# Mutating a nanobody against a lysidine-tRNA(Ile) synthetase C-terminal domain-containing protein

The target was a lysidine-tRNA(Ile) synthetase C-terminal domain-containing protein from Prevotellaceae.

Target sequence: MHIPETGTYVLSDNLKLKVETEECGDRYEPSRAADCACLDASDIKFPLTLRHIQPGDRFVPFGMTGTKLVSDYLTDRKKNIFEKRAQLVLTDAQQRILWLVGERTDNRFRITPHTQRALRLTLQ

Starting nanobody, numbered sequentially rather than by an antibody scheme: QVQLVESGGSLVQPGGSLRLSCAASGRTSGILAMGWFRQAPGKEREFVAAIDAIFPGTNYADSAKGRFTLSRDNTKNTVYLQMNSLKPDDTAVYYCAAEALVIRGGELVGETYWGQGTQVTVSS

A model of the two together, with the target as the first chain:
């Protein structure tokens, strides 16, 4: 699924993904409701892509410094083949994984005190 | 949160056919995939087939390819497993499964839900 810009995208009958950008002002709160992920948007370029994981996918799990295969990350969390096949990822225009949906954001895009723009992703 | 109810299990002769069904109810909006596993006596539960709820796609275990067909009724949150050319080795309890995004402990997580199972017996 291509996500060419901010907006609300229908994933299924009752599941939507809302994609927003925000300026990080004095009151910015990177921590939000459980159905939300917030990322530093300064280096993220559209279009985004929502897809299933693929062999060879790599990301830097939030709180870690090294690159990890998504397959290894999920195996370490004892995910079976059914769970792995259902796993969604969001990628940027450079095909970098931003978010392992419902599991982990990528540490390269974590919100910091220097963040100027945030990408807000909400499942509704 | 998600309830799954299987039906259609029966005794059948080798070479015969059965159609299993599984209806999902409750909080179905977060369903990412539905499918079937099976468990023969003394064995671990094994993957049979899965169908995606977000993108087109169906996956089968090697033991099911060419003999089993999984389909979904999008309007009813129901999946069907058509089983043809049944063999004694297909004897098992067949479990419906759903992978769904849910909020647990204030976090968005993927979780697998299971039905109670339906017995399939292939015997001459």
């Amino acid at each position: 699924m291509h996500i060419p810009e901010t907006g609300t995208y229908v994933l299924s009958d009752n599941l939507k993904l809302k994609v927003e950008t925000e300026e990080c002002g004095d009151r910015y709160e990177p921590s939000r409701a459980a159905d939300c992920a917030c990322l530093d948007a300064s280096d993220i370029k559209f279009p985004l892509t929502l897809r299933h994981i693929q062999p060879g996918d790599r990301f830097v799990p939030f709180g870690m410094t090294g690159t990890k295969l998504v397959s290894d990350y999920l195996t370490d969390r004892k995910k079976n083949i059914f769970e792995k096949r259902a796993q969604l990822v969001l990628t940027d225009a450079q095909q970098r994984i931003l978010w392992l949906v419902g599991e982990r954001t990528d540490n390269r895009f974590r919100i910091t005190p220097h963040t100027q723009r945030a990408l807000r992703l909400t499942l509704q | 949160q998600v309830q799954l109810v299987e039906s259609g299990g029966s005794l059948v002769q080798p070479g015969g056919s059965l159609r299993l069904s599984c209806a999902a109810s409750g909080r179905t909006s977060g369903i990412l995939a539905m499918g079937w596993f099976r468990q023969a006596p003394g064995k671990e539960r094994e993957f049979v087939a899965a169908i995606d709820a977000i993108f087109p796609g169906t996956n089968y275990a090697d033991s099911a390819k060419g003999r089993f067909t999984l389909s979904r009724d999008n309007t009813k949150n129901t999946v069907y497993l058509q089983m043809n050319s049944l063999k004694p080795d297909d004897t098992a309890v067949y479990y419906c499964a759903a992978e769904a995004l849910v909020i647990r402990g204030g976090e968005l997580v993927g979780e697998t839900y299971w039905g109670q199972g339906t017995q399939v017996t292939v015997s001459s």

Nothing here was measured; all structures and binding effects are computational predictions.

## Step 1: F55L/N59Q

In the binder's CDR2, Phe55 lay against target Met1, Leu50, Arg51, His52 and Leu88, while Asn59 met target Arg85. The pair was a predicted loss. Gln59 hydrogen-bonded to Arg85, but Leu55 no longer reached Met1 or Leu50, and binder Asp52 traded its hydrogen bond to His52 for a salt bridge with Arg85. Leucine may be too small for this site.

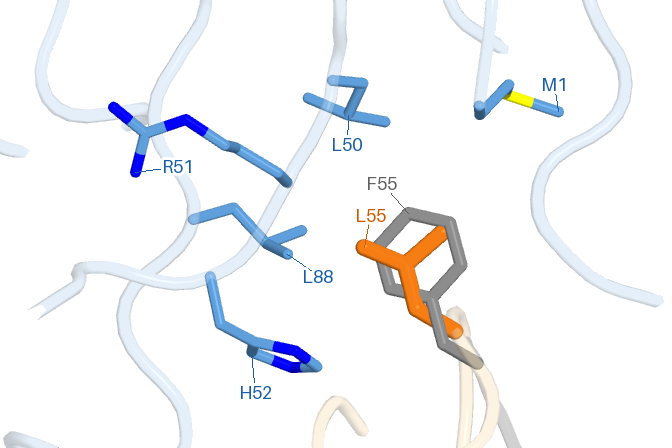
F55L beside target Met1, Leu50, Arg51, His52 and Leu88, with the old side chain gray, the new one orange and target residues blue. Each close-up shows one of several predicted models, with close polar atoms joined by dashes; the text counts only contacts that most of the models share.

## Step 2: F55P/E99F

Phe55 changed again, this time with CDR3's Glu99, which rested on target Phe82, Ala86 and the similarly charged Glu83. This variant was expected to be a weaker binder. Phe99 kept those neighbors without the repulsion, but Pro55 touched only target His52. Losing the ring at 55 probably outweighed any relief.

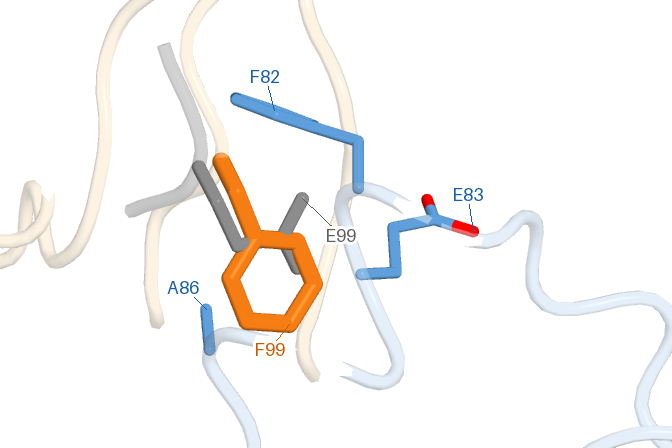
E99F with target Phe82, Glu83 and Ala86.

## Step 3: A53K/L108Q

Ala53 in CDR2 grazed target Leu11 and Ser12. Leu108 in CDR3 contacted target Gly102 and Leu123 and shared a backbone hydrogen bond with Ala34. The predicted loss was large. No reliable complex emerged, though a polar glutamine may suit the greasy Leu123 poorly.

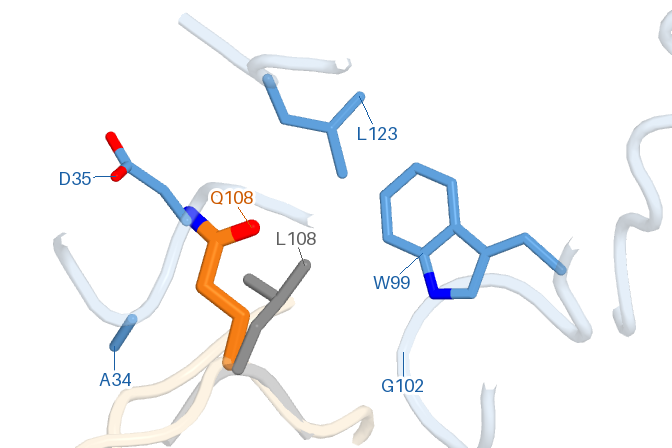
L108Q overlaid on the reference pose, near target Ala34, Gly102 and Leu123.

## Step 4: D52G/F55P/E99F/E107R

The mutations of step 2 were joined by changes to CDR2's Asp52, hydrogen-bonded to target His52, and CDR3's Glu107, which skimmed target Ala34. The set was predicted to be very harmful. The binder could not be placed confidently, perhaps because both Asp52 and Phe55 were gone from around His52.

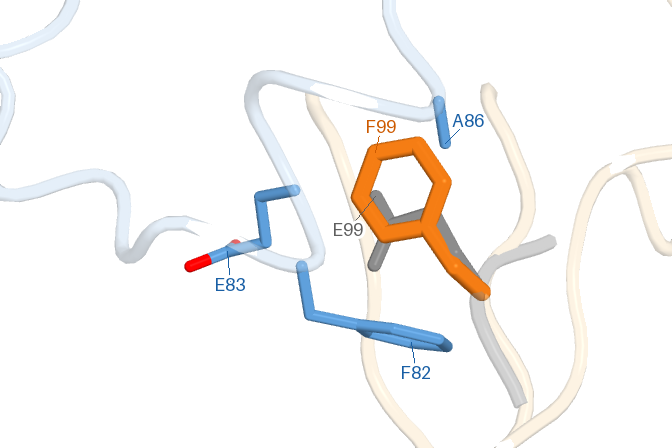
E99F overlaid on the reference pose, with target Phe82, Glu83 and Ala86.

## Step 5: S29Q/A33G/I54L/N59R

In CDR1, Ser29 touched target Asn14 and Ala33 touched Phe82; in CDR2, Ile54 met target Leu11 and Asn59 met Arg85. A much weaker binder was expected. Without a trustworthy pose the cause was unclear, although Arg59 could have repelled Arg85.

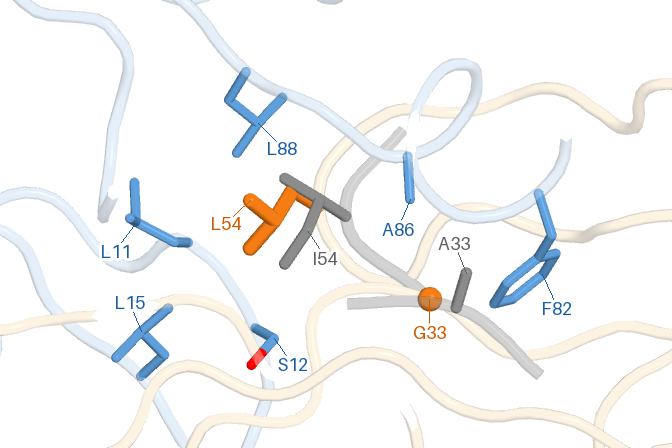
I54L and A33G among target residues including Leu11, Phe82 and Leu88.

## Step 6: D52S/A97R/L101I/L108Y

Besides Asp52 and Leu108, this step altered CDR3's Ala97, which sat against target Phe82, and Leu101, which brushed target Val101, Gly102 and Leu123. It brought a large predicted loss and no dependable binding pose. One possibility is that arginine was too bulky for the space beside Phe82.

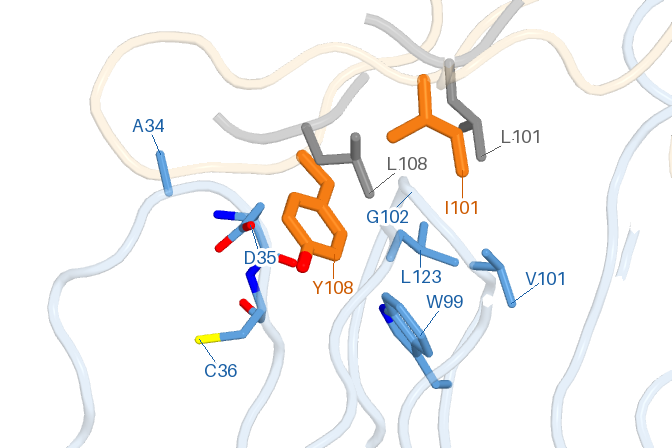
L108Y and L101I near target Ala34, Trp99, Val101, Gly102 and Leu123.

## Step 7: A53L/E107R

Both binder positions were peripheral, Ala53 near target Leu11 and Ser12, and Glu107 near target Ala34. The pair was predicted to be helpful, and the variant replaced the starting design as the reference.

The new side chains still made only glancing contact. Elsewhere, binder Gly110 gained a backbone hydrogen bond to target Gly102, which binder Leu108 stopped touching, and binder Thr112 hydrogen-bonded to target Glu83. The benefit may have come indirectly, through a shift in CDR3.

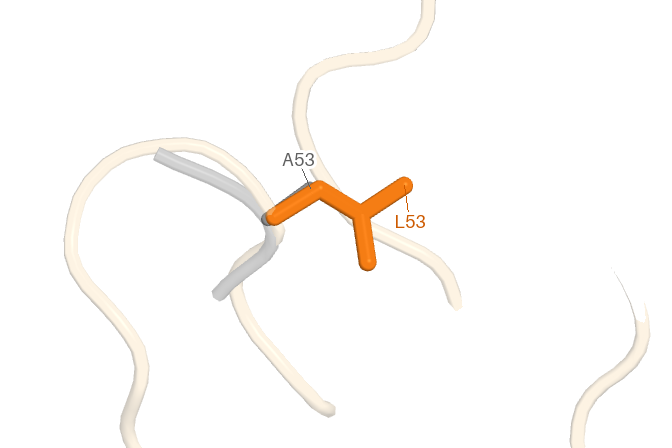
A53L, with no target residue close enough to draw.

## Step 8: I54V/E99F/I103L/G110E

Binder Ile54 lay on target Leu11 and Leu88. In CDR3, Glu99 still faced target Glu83, Ile103 hardly reached Ala34, and Gly110 held Gly102 through its backbone. The result was a predicted gain, and all four mutations entered the reference.

Val54 kept its neighbors, and Leu103 settled against Ala34. Phe99 covered target Phe82, Glu83 and Ala86 without a charge conflict. Glu110 added a hydrogen bond to target Gln87, though it lay near the target's acidic Glu103, and binder Asn59 gained one to target Arg85. Relief at 99 and the added bonds plausibly helped, but no mutation was tested alone.

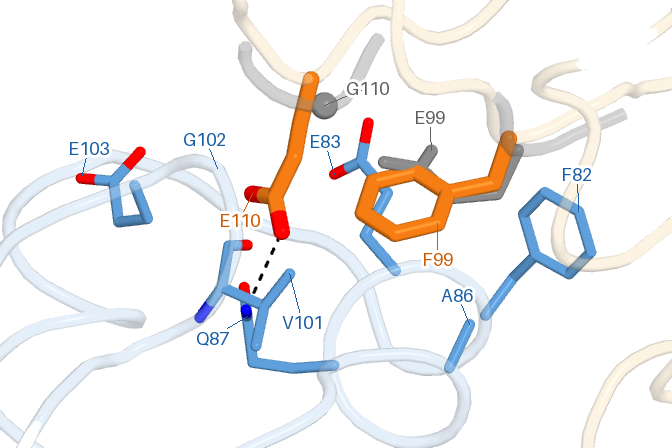
E99F and G110E with target Phe82, Glu83, Gln87, Gly102 and Glu103.

## Step 9: L53R/L108V

Binder Leu53 was at the fringe of target Leu11 and Ser12, while Leu108 leaned on target Asp35 and Leu123. The variant was expected to be a far weaker binder, even though Arg53 formed a salt bridge with target Asp13 and Val108 kept leucine's partners. Losses elsewhere may have mattered more: binder Leu32 left target Leu88, binder Phe37 left target Asn80, and Asn59's hydrogen bond disappeared.

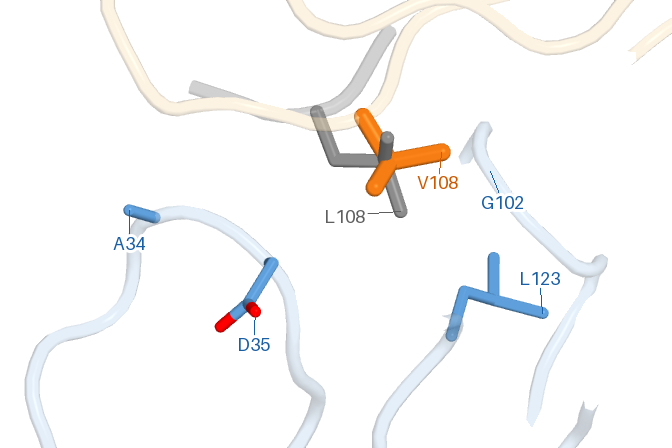
L108V with target Ala34, Asp35, Gly102 and Leu123.

## Step 10: D52G/L53F/V54I/F99R

This step changed the CDR2 stretch facing target His52, Leu11 and Leu88, along with Phe99 on the target's Phe82 helix. It was predicted to be harmful. Phe53 and Ile54 kept similar contacts, but Gly52 lost hold of His52. Arg99 formed a salt bridge with target Glu83 while approaching the positive Lys79. That repulsion and the missing His52 bond may have outweighed the bridge.

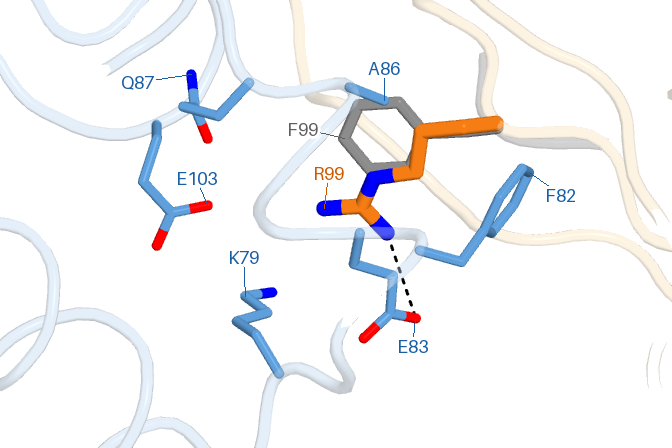
F99R with target Lys79, Phe82, Glu83 and Ala86.

## Step 11: S29T/N59I

Binder Ser29 lightly touched target Asn14 and Leu15, and Asn59 hydrogen-bonded to target Arg85. A large predicted loss followed. Thr29 rested on Asn14, and Ile59 stayed against Arg85 but could not hydrogen-bond to it, suggesting that this arginine prefers a polar partner.

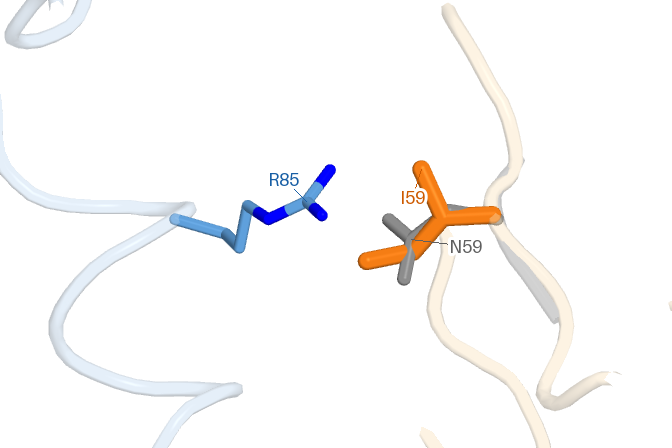
N59I beside target Arg85.

## Step 12: F99V/L103N/G106L/L108Q

All four sites were in CDR3: Phe99 covered the target's Phe82 helix, Leu103 touched target Ala34, and Gly106 and Leu108 made backbone hydrogen bonds to that alanine. The combination was predicted to be very harmful. No credible pose was found, as with L108Q in step 3, but the accompanying mutations prevent blaming glutamine alone.

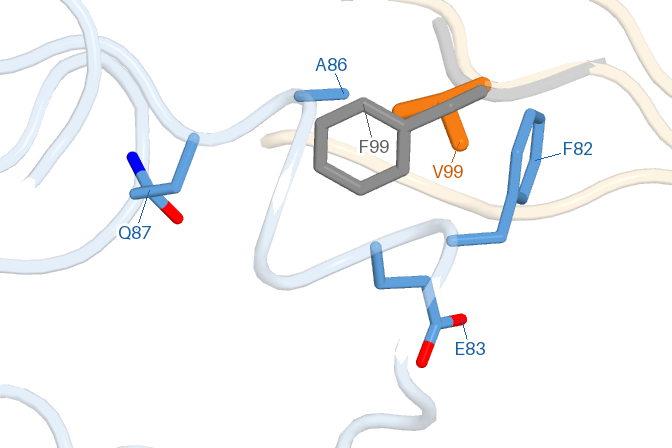
F99V overlaid on the reference pose, with target Phe82, Glu83, Ala86 and Gln87.

## Step 13: S29P/A98G/F99S/L108V

Binder Ser29 and Ala98 only grazed target Asn14 and Phe82, respectively, whereas Phe99 and Leu108 sat against the target's Phe82 helix and Leu123. This design was expected to be a much weaker binder. Ser99 kept only Phe82, Val108 lost Leu123, and the binder's framework residues Phe37 and Phe47 lost Asn80 and Phe82. The smaller side chains probably left the interface underfilled.

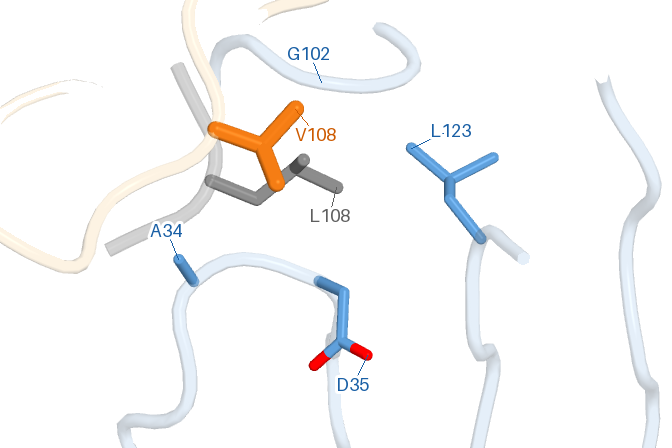
L108V near target Ala34, Asp35, Gly102 and Leu123.

## Step 14: M34N/E110N

Met34 in CDR1 scarcely met target Phe82, and Glu110 in CDR3 bonded to target Gln87 and Gly102 while lying close to Glu103. The pair gave a predicted gain and was carried into the reference.

Asn34 remained marginal. Asn110 kept the existing bonds and added hydrogen bonds to Glu103 and the backbone of target Val101, while binder Leu108 reached target Trp99. A neutral amide likely turned a repelling neighbor into a partner, though M34N may also have contributed.

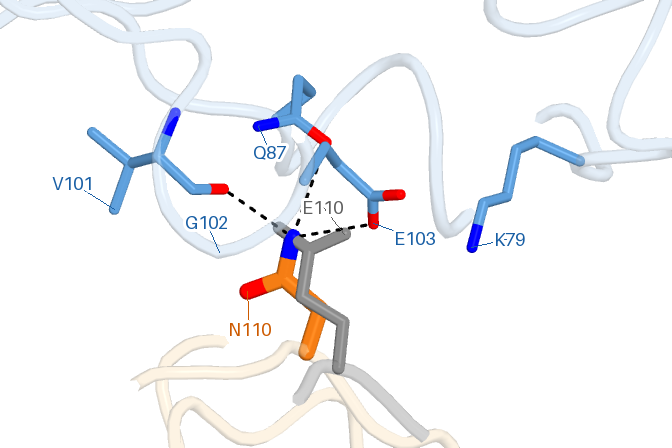
E110N with target Gln87, Val101, Gly102 and Glu103.

## Step 15: G35P/L108F

Gly35 in CDR1 brushed target Phe82, and binder Leu108 nestled against target Trp99 and Leu123. The outcome was a predicted loss. Pro35 made fuller contact with Phe82, but Phe108 exchanged Trp99 for target Asp35, and binder Phe37, Phe47 and Asn59 lost packing against target Asn80, Ile81 and Arg85. The added bulk may have nudged the binder out of position.

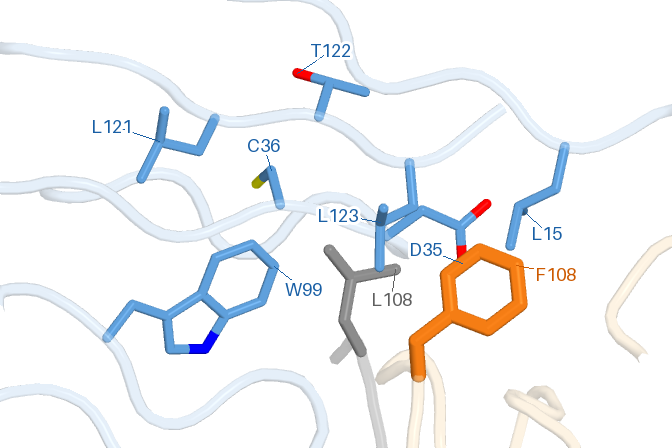
L108F among target residues including Asp35, Trp99 and Leu123.

## The final design: M34N/A53L/I54V/E99F/I103L/E107R/G110N

The best design was the one from step 14, which also inherited the changes of steps 7 and 8 apart from Glu110. It was expected to be a much stronger binder than the start, and its interface was modelled with confidence.

Final sequence: QVQLVESGGSLVQPGGSLRLSCAASGRTSGILANGWFRQAPGKEREFVAAIDLVFPGTNYADSAKGRFTLSRDNTKNTVYLQMNSLKPDDTAVYYCAAFALVLRGGRLVNETYWGQGTQVTVSS

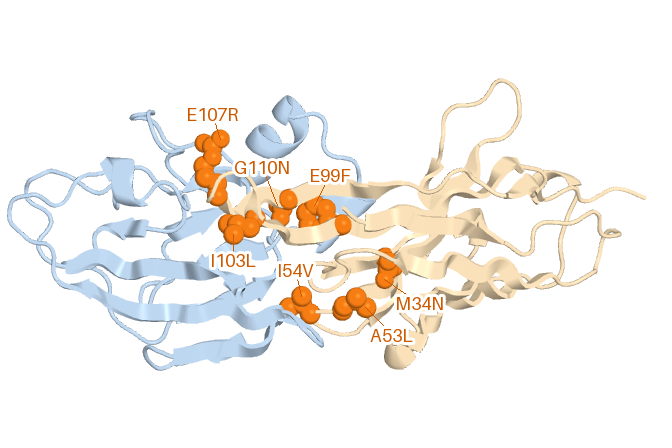
The final complex, with the target pale blue, the binder pale orange and side chains that differ from the start as orange spheres.

## What this target wants

The predictions favor a nonpolar cradle around target Phe82, built from small binder residues at 33, 50 and 97 and phenylalanines at 37, 47 and 99. They also favor an aromatic ring at binder position 55, spanning the patch around target His52, and leucine at 108, against target Trp99 and Leu123.

The preferred polar pairings are binder Asp52 with target His52, Asn59 with Arg85, and Thr112 with Glu83, plus a neutral amide at 110 between target Gln87 and Glu103.

The predictions argue against shrinking Phe55 or Phe99, replacing Leu108, stripping the polar groups from 52 or 59, and adding salt bridges at the cost of existing contacts. Because mutations always came in groups, each of these single-position preferences is an inference.